The target was a Toprim domain-containing protein from Nitrososphaerota.

Target sequence: MQRRQELTEEVLKIVSDLRAESESGAVILVEGKYDEECLKRLGIKGTILRYNSIKALLSWAENNSTAKLIVLTDLDAEGASIARRIVANLSGRMKEVDVSYMRRLSIVRKVGISEIKDIINVIPESWLVY

Starting nanobody, numbered sequentially rather than by an antibody scheme: DVQLVESGGGLVQAGGSLGLSCAASGTIFLVLRMGWYRQAPGKQREMVATSNLFGSTRYADSAKGRFTISRDNAKNTVYLQMNSLKPEDTAVYYCNYRALNSNFDPDDYWGQGTQVTVSS

The predicted pose of the binder on its target:
């Protein structure tokens, strides 16, 4: 089996699970506007937040304590550090804070992808032609 | 099952305009490409305009400059604005979605078509 095809299928399964989470009311947190745009192109239709600061996020959480928050910061050391800080500050303030999708998506690092905005690039161009 | 329903066709005089729309219903995981095709009597179906997941658009030479494809992702709807219509544009217009099926394989889905007739 082709390695790129296996990676694409794994990423699409993860995206499918994220879409189901978003349809069920989960809120997805990303670092930037291009990450948000990528997820929207991949069919995410629910609420996407862009990370600004822990202070801003805590303020949001006070009014959204029953929400599930899925953390999708970038798949590098800095993104992981932000995610750990988010978990530390928000655990117990929200119904659920979930960082597991970052670990699942980390497989894209095998092809040089470390930012959420770039995960769409696993889709082969041959699937997009007429 | 995915169903595509076209609307907006009809009879128009040469030089006029029509807007076509196509709404998708059913379970769709990911739409890779949306497009409009047409078939005139006695001819093969031909591409008119497409728009893919990355935002690239393509137009047949006969449509370029006169037709505009657009989409509303929130409504799962694709549009074709047709201006400066000519009798040669008379055809049945079909929308097409290329989308992933439940096995994550690309499949093509077609509407039933809507008639566009341009009178001289």
């Amino acid at each position: 089996m082709q390695r790129r095809q296996e990676l694409t299928e794994e990423v699409l399964k993860i995206v499918s699970d994220l879409r189901a989470e978003s349809e069920s009311g989960a809120v997805i947190l990303v670092e930037g506007k291009y990450d948000e745009e990528c997820l929207k192109r991949l069919g995410i239709k629910g609420t996407i937040l862009r990370y600004n600061s822990i202070k801003a996020l805590l303020s949001w959480a006070e009014n959204n304590s029953t929400a599930k928050l899925i953390v999708l910061t970038d798949l590098d050391a800095e993104g992981a550090s932000i995610a750990r800080r988010i978990v530390a500050n928000l655990s117990g303030r929200m119904k659920e804070v979930d960082v597991s999708y970052m670990r699942r998506l980390s497989i894209v690092r095998k092809v040089g992808i470390s930012e959420i905005k770039d995960i769409i690039n696993v889709i082969p161009e041959s699937w997009l032609v007429y | 099952d995915v169903q595509l329903v076209e609307s907006g066709g009809g009879l128009v005089q040469a030089g006029g305009s029509l807007g076509l729309s196509c709404a998708a219903s059913g379970t769709i995981f990911l739409v890779l490409r949306m497009g409009w095709y047409r078939q005139a009597p006695g001819k093969q179906r031909e591409m008119v305009a497409t728009s893919n997941l990355f935002g690239s658009t393509r137009y047949a030479d006969s449509a370029k400059g006169r037709f505009t494809i657009s989409r509303d992702n929130a409504k799962n709807t694709v549009y074709l604005q047709m201006n400066s219509l000519k009798p040669e544009d008379t055809a049945v217009y079909y929308c097409n979605y290329r989308a992933l099926n439940s096995n994550f394989d690309p499949d093509d889905y077609w509407g039933q078509g809507t008639q566009v007739t341009v009178s001289s």

All structures and outcomes described here were computed, and none was measured in an experiment.

The first design made three changes to the nanobody, Phe29→His, Arg33→Glu and Leu53→Asp, and predicted affinity fell. Originally, Phe29 lay against the target's Leu12 and Ser16, Arg33 hydrogen-bonded to the backbone of target Val129, and Leu53 met target Arg41 and Ile120. The variant could not be placed reliably. Trading hydrophobic side chains for polar ones while reversing a charge may have cost too much, and the starting nanobody remained the template.

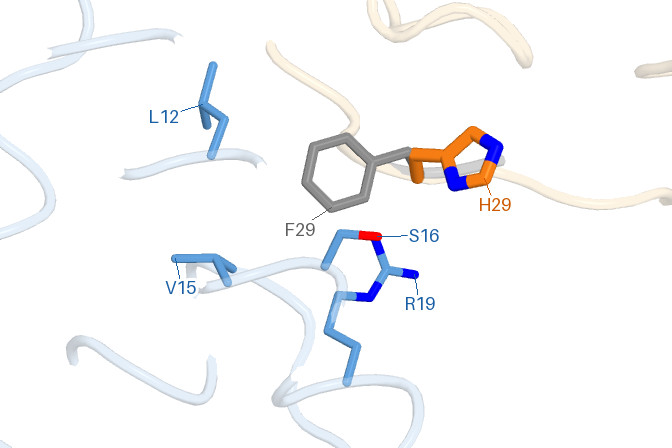
Phe29→His overlaid on the earlier pose near target Leu12, Ser16 and Arg19, with the old side chain gray, the new one orange and target residues blue. Dashes in these pictures mark polar contacts in a single prediction; the discussion ignores those that don't recur across predictions.

Pro106→Met, alone in CDR3, was computed to be unfavorable. The proline had rested against the target's Trp127, whereas methionine gave no dependable binding geometry. Proline both restrains a loop and sits well on aromatic rings, and a flexible side chain may have sacrificed either benefit.

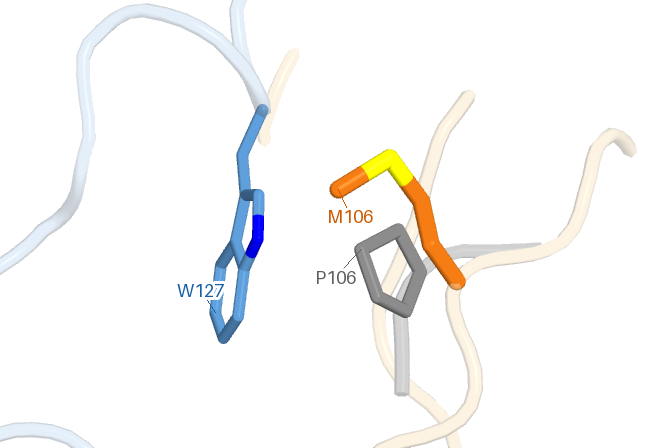
Pro106→Met beside target Trp127, overlaid on the earlier pose.

With Phe54→Tyr, Arg58→Tyr and Arg98→Lys, the modelled interface deteriorated. In CDR2, Phe54 had touched target Ile120 and Leu128, and Arg58 target Tyr130, while Arg98 in CDR3 bonded to the target's Val129 backbone. The new arrangement was uncertain, so a hydroxyl among hydrophobic neighbors and the loss of arginine's broad hydrogen-bonding group were only possible causes.

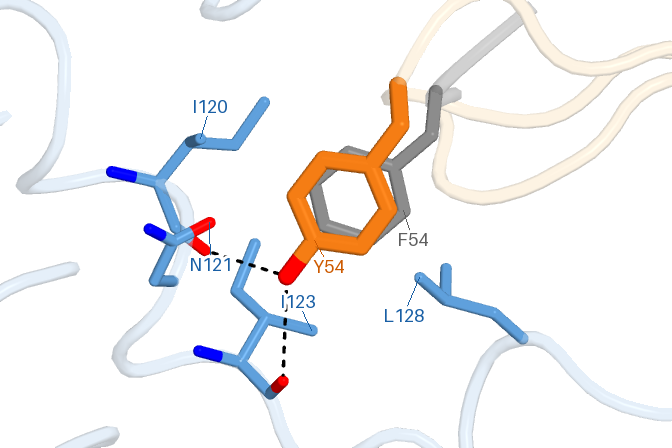
Phe54→Tyr with target Ile120, Asn121, Ile123 and Leu128.

The next design combined Phe29→Ser, Arg58→Lys and Pro106→Leu, and was predicted to weaken binding. It replaced partners of target Leu12, Tyr130 and Trp127 all at once. No trustworthy complex emerged, and the loss could not be assigned to any one change.

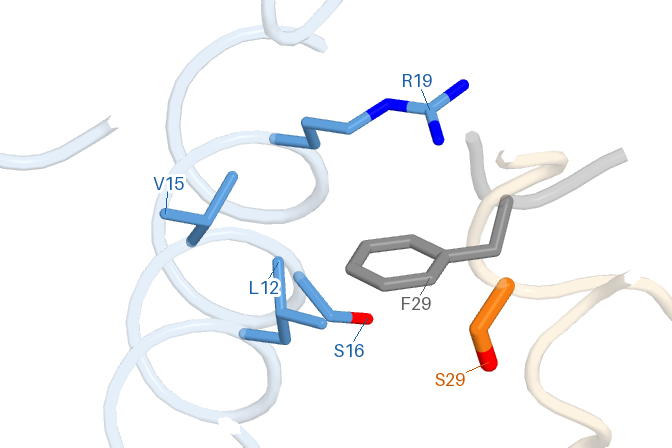
Phe29→Ser with target Leu12, Val15, Ser16 and Arg19.

Leu32→Phe, Arg33→Lys and Phe104→Ile together lowered predicted affinity. Leu32 had nestled against target Trp127 and Leu128, Arg33 had reached target Val129 and Tyr130, and Phe104 had covered Leu12, Lys13 and Ser16 on a target helix. The new contacts were unresolved, but preserving charge and hydrophobicity was apparently not enough when the shapes differed.

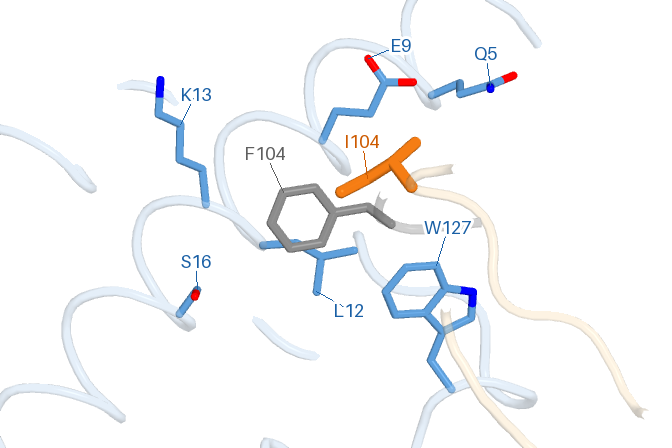
Phe104→Ile with target Leu12, Lys13, Ser16 and their neighbors.

Then came Ile28→Val, Leu30→Arg and Arg58→Lys, a set computed to be unfavorable. The backbone of Ile28 had bonded to target Arg19, and Leu30 had touched target Leu42. Arginine may have suited that hydrophobic spot poorly, though the variant's position was too doubtful to tell. The template was still the starting sequence.

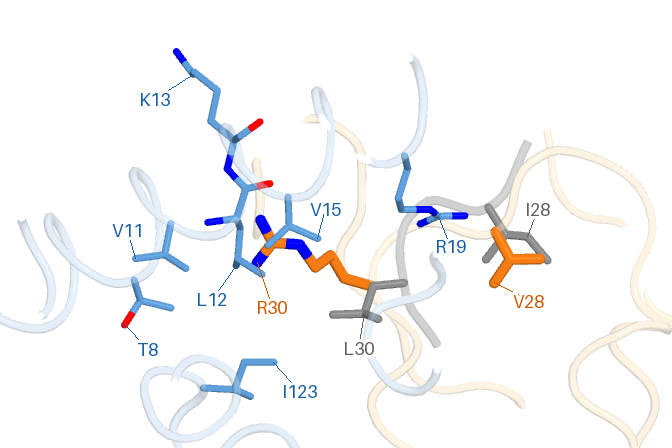
Leu30→Arg and Ile28→Val overlaid on the earlier pose, with target Leu12, Val15, Arg19 and Ile123.

With the single CDR3 change Asp105→Gln, predicted affinity rose sharply. Aspartate had made no lasting contact, but glutamine hydrogen-bonded to the target's Gln5 and Glu9. Its longer, neutral side chain can donate hydrogen bonds, and it probably also relieved repulsion from Glu9. The nanobody lost Ile28's bond to target Arg19 and Asn52's contact with target Leu128, yet this design became the template.

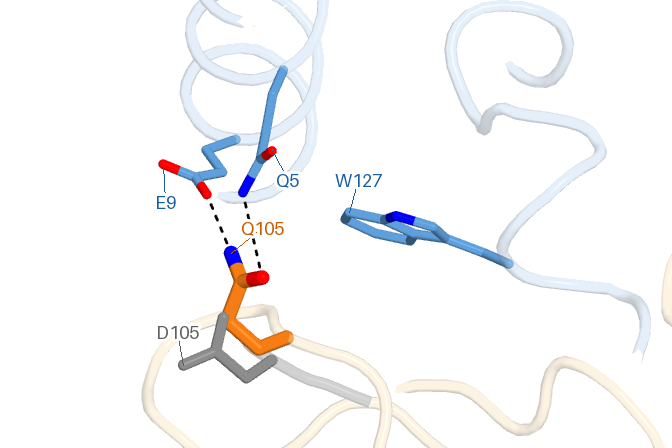
Asp105→Gln with target Gln5, Glu9 and Trp127.

On that background, Phe29→Met, Leu30→Phe and Leu100→Tyr made the modelled interface deteriorate badly. Phe29 had lain along target Leu12, Ser16 and Arg19, Leu30 had met target Leu42, and Leu100 had bridged target Leu12 and Trp127. Two rings in place of leucines might have crowded the interface, but there was no reliable structure to confirm it.

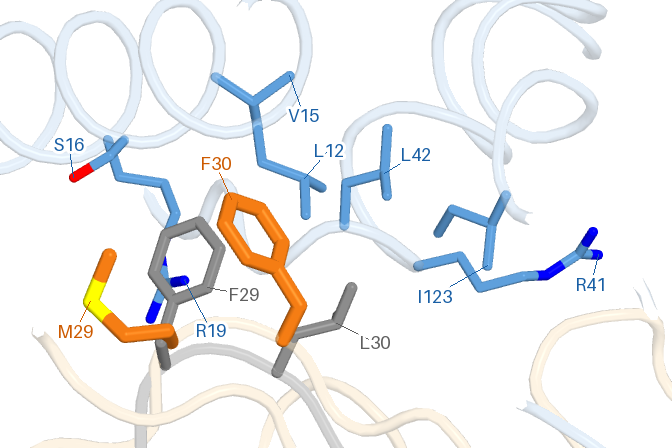
Leu30→Phe and Phe29→Met with target Leu12, Arg19, Arg41 and Leu42.

Phe29→Gly left predicted affinity about the same. Glycine only grazed target Arg19, giving up the ring's contacts and the backbone hydrogen bond, and the nanobody's Gln105 lost its bond to target Gln5. The contacts did not explain why this cost so little. The template kept Phe29.

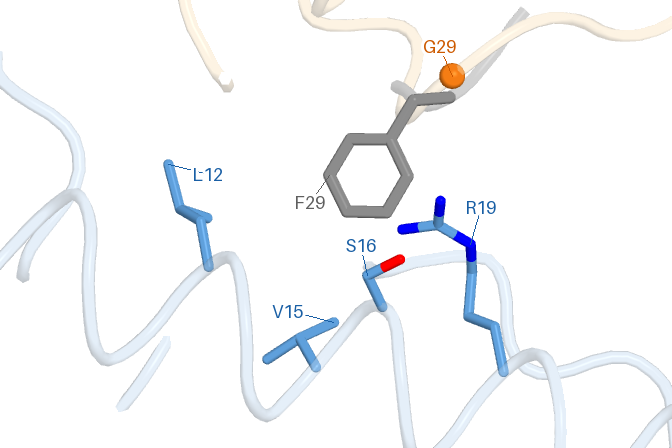
Phe29→Gly with target Leu12, Val15, Ser16 and Arg19.

A design carrying Phe29→Tyr, Leu100→Val and Phe104→Tyr was predicted to strengthen binding. Tyr29 retained only its backbone bond to target Arg19, and Val100 touched target Leu12 but no longer Trp127. Tyr104 lay against target Glu9, Leu12 and Lys13, while the backbone of Phe54 gained a bond to target Arg41. Tyrosine at position 104 plausibly suited that partly charged helix face, although no change was tested separately. All three entered the template.

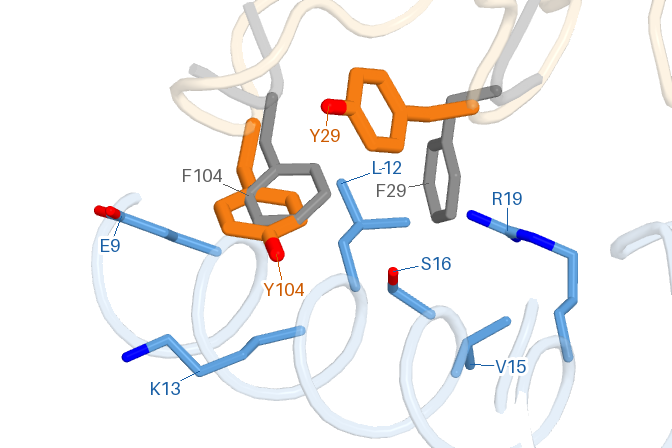
Phe104→Tyr and Phe29→Tyr with target Glu9, Leu12, Lys13 and Arg19.

Ile28→Thr, in CDR1, was computed to be strongly unfavorable. Neither residue held a steady contact with the target. Elsewhere, Tyr29 lost its bond to target Arg19, and the nanobody's Met47 parted from target Tyr130. A shift of the loop was conceivable, but contacts at position 28 offered no explanation, and the template stayed as it was.

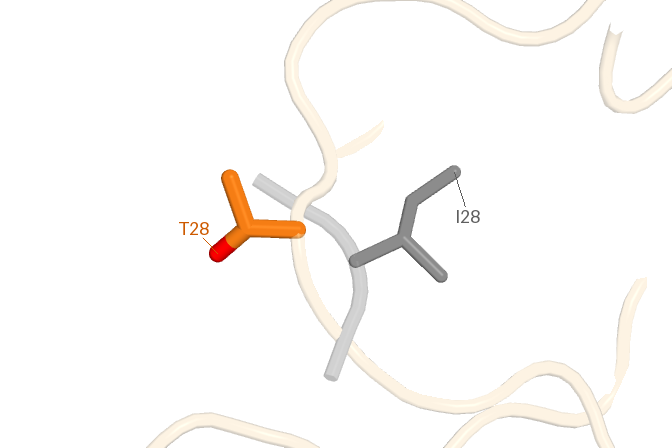
Ile28→Thr with the old binder overlaid on the new pose and no target residue close enough to draw.

Next, Tyr29→Lys, Thr50→Asn and Tyr104→Phe were made together, and predicted affinity fell steeply. In the template, Tyr29 bonded through its backbone to target Arg19, Thr50 in CDR2 just skimmed target Tyr130, and Tyr104 covered target Glu9, Leu12 and Lys13. The variant found no convincing position on the target. A lysine near the positive Arg19 or the missing hydroxyl at position 104 might have contributed, but their effects could not be separated, and none of the changes was kept.

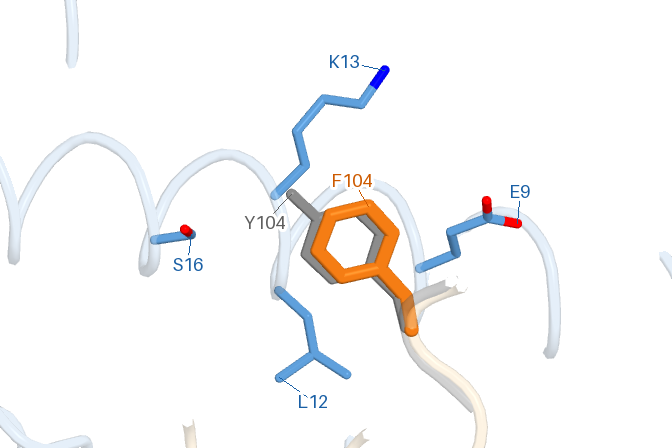
Tyr104→Phe overlaid on the earlier pose, with target Glu9, Leu12, Lys13 and Ser16.

When Ile28→Thr was combined with Arg33→Ala and Ser102→Tyr, the modelled interface improved. Ala33 merely brushed target Leu128, surrendering arginine's hold on Val129 and Tyr130, and positions 28 and 102 had no stable target partner before or after. Met47's contact and Phe54's backbone bond also disappeared. However, Tyr29 now leaned on target Leu12 and hydrogen-bonded to the backbones of Leu12 and Ser16. CDR1 may have settled differently, and the effect of Thr28 may have depended on its company. This design became the template.

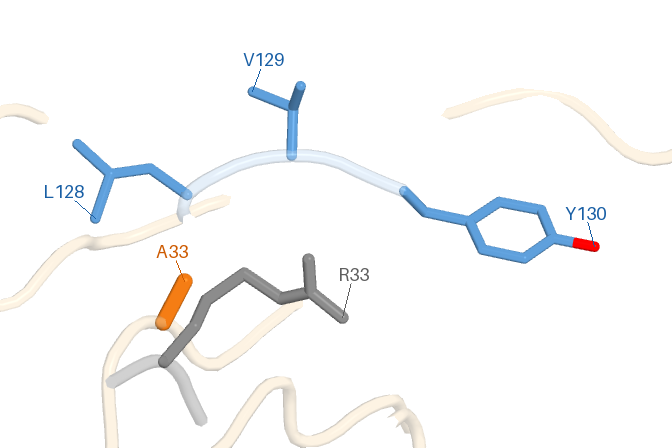
Arg33→Ala with target Leu128, Val129 and Tyr130.

Tyr29→Ser, Arg98→Lys and Val100→Leu were together predicted to weaken binding greatly. Ser29 hardly reached target Arg19 and lost the tyrosine's hydrogen bonds and packing along the helix. Lys98 lay against target Trp127 and Tyr130 but lacked arginine's hydrogen bonds to the backbones of Trp127 and Val129, while Leu100 met the same target residues as valine, Leu12 and Trp127. Elsewhere, Asn52 replaced Leu32 as a partner of target Leu128, and Phe54 regained its bond to target Arg41. The missing hydrogen bonds at positions 29 and 98 seemed the likeliest causes, though neither was isolated, and the template was unchanged.

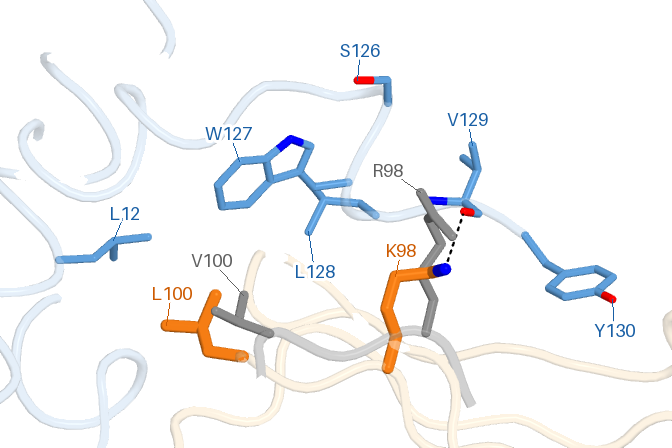
Arg98→Lys and Val100→Leu with target Leu12, Trp127, Val129 and Tyr130.

With Tyr104→Glu alone, the modelled interface deteriorated markedly. Tyrosine had spread across target Glu9, Leu12, Lys13 and Ser16 and hydrogen-bonded to Ser16, whereas glutamate made only a glancing contact with target Trp127. The change probably both uncovered the helix face and introduced repulsion from target Glu9. The nanobody's Tyr29 also lost its grip on target Leu12 and its bond to the Ser16 backbone. New contacts from Thr28, Phe54 and Tyr102 evidently did not compensate, and the template kept its tyrosine.

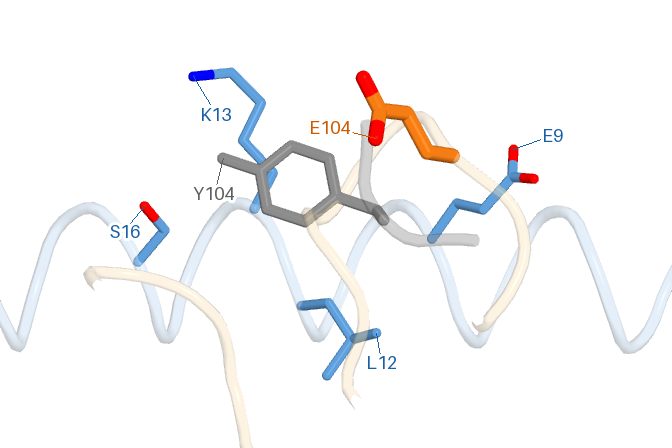
Tyr104→Glu with target Glu9, Leu12, Lys13 and Ser16.

The best design overall thus carried Ile28→Thr, Phe29→Tyr, Arg33→Ala, Leu100→Val, Ser102→Tyr, Phe104→Tyr and Asp105→Gln. Its predicted affinity was far above that of the starting nanobody, although its interface was modelled with only moderate confidence.

Final nanobody: DVQLVESGGGLVQAGGSLGLSCAASGTTYLVLAMGWYRQAPGKQREMVATSNLFGSTRYADSAKGRFTISRDNAKNTVYLQMNSLKPEDTAVYYCNYRAVNYNYQPDDYWGQGTQVTVSS

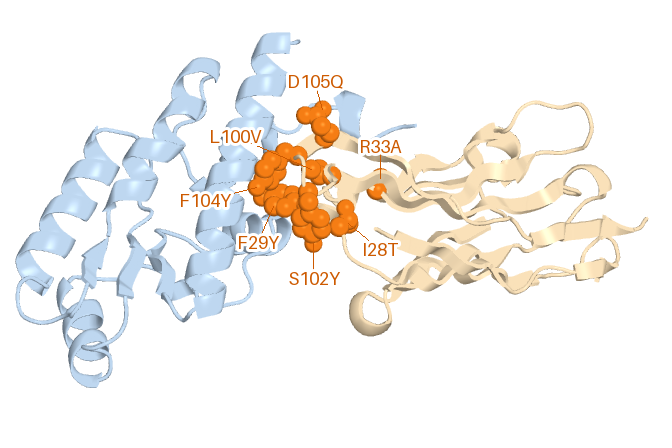
The whole final complex, with the target pale blue, the nanobody pale orange and the side chains that differ from the start as orange spheres.

Taken together, the predictions favored a binder that held both the target's N-terminal helix and its hydrophobic C-terminal end. On the helix, the clearest preferences were for a neutral hydrogen-bonding side chain at nanobody position 105, facing target Gln5 and Glu9, and an aromatic ring at position 104, with acids disfavored at both. Tyrosine at position 29 added packing and hydrogen bonds in the best design, though glycine had been tolerated there earlier. A modest aliphatic residue at position 100 bridged target Leu12 and Trp127.

At the C-terminal end, the favored design used Arg98 to bond to the target's backbone, Pro106 to rest on target Trp127, and Tyr37, Asp108 and Trp110 to surround target Tyr130. Hydrophobic Leu30, Leu32, Leu53 and Phe54 covered target Leu42, Ile120, Ile123 and Leu128. The predictions argued against replacing Pro106 and, less directly because the changes came in groups, against lysine at position 98, charges at positions 30 and 53, and bulky rings at positions 30, 32 and 100.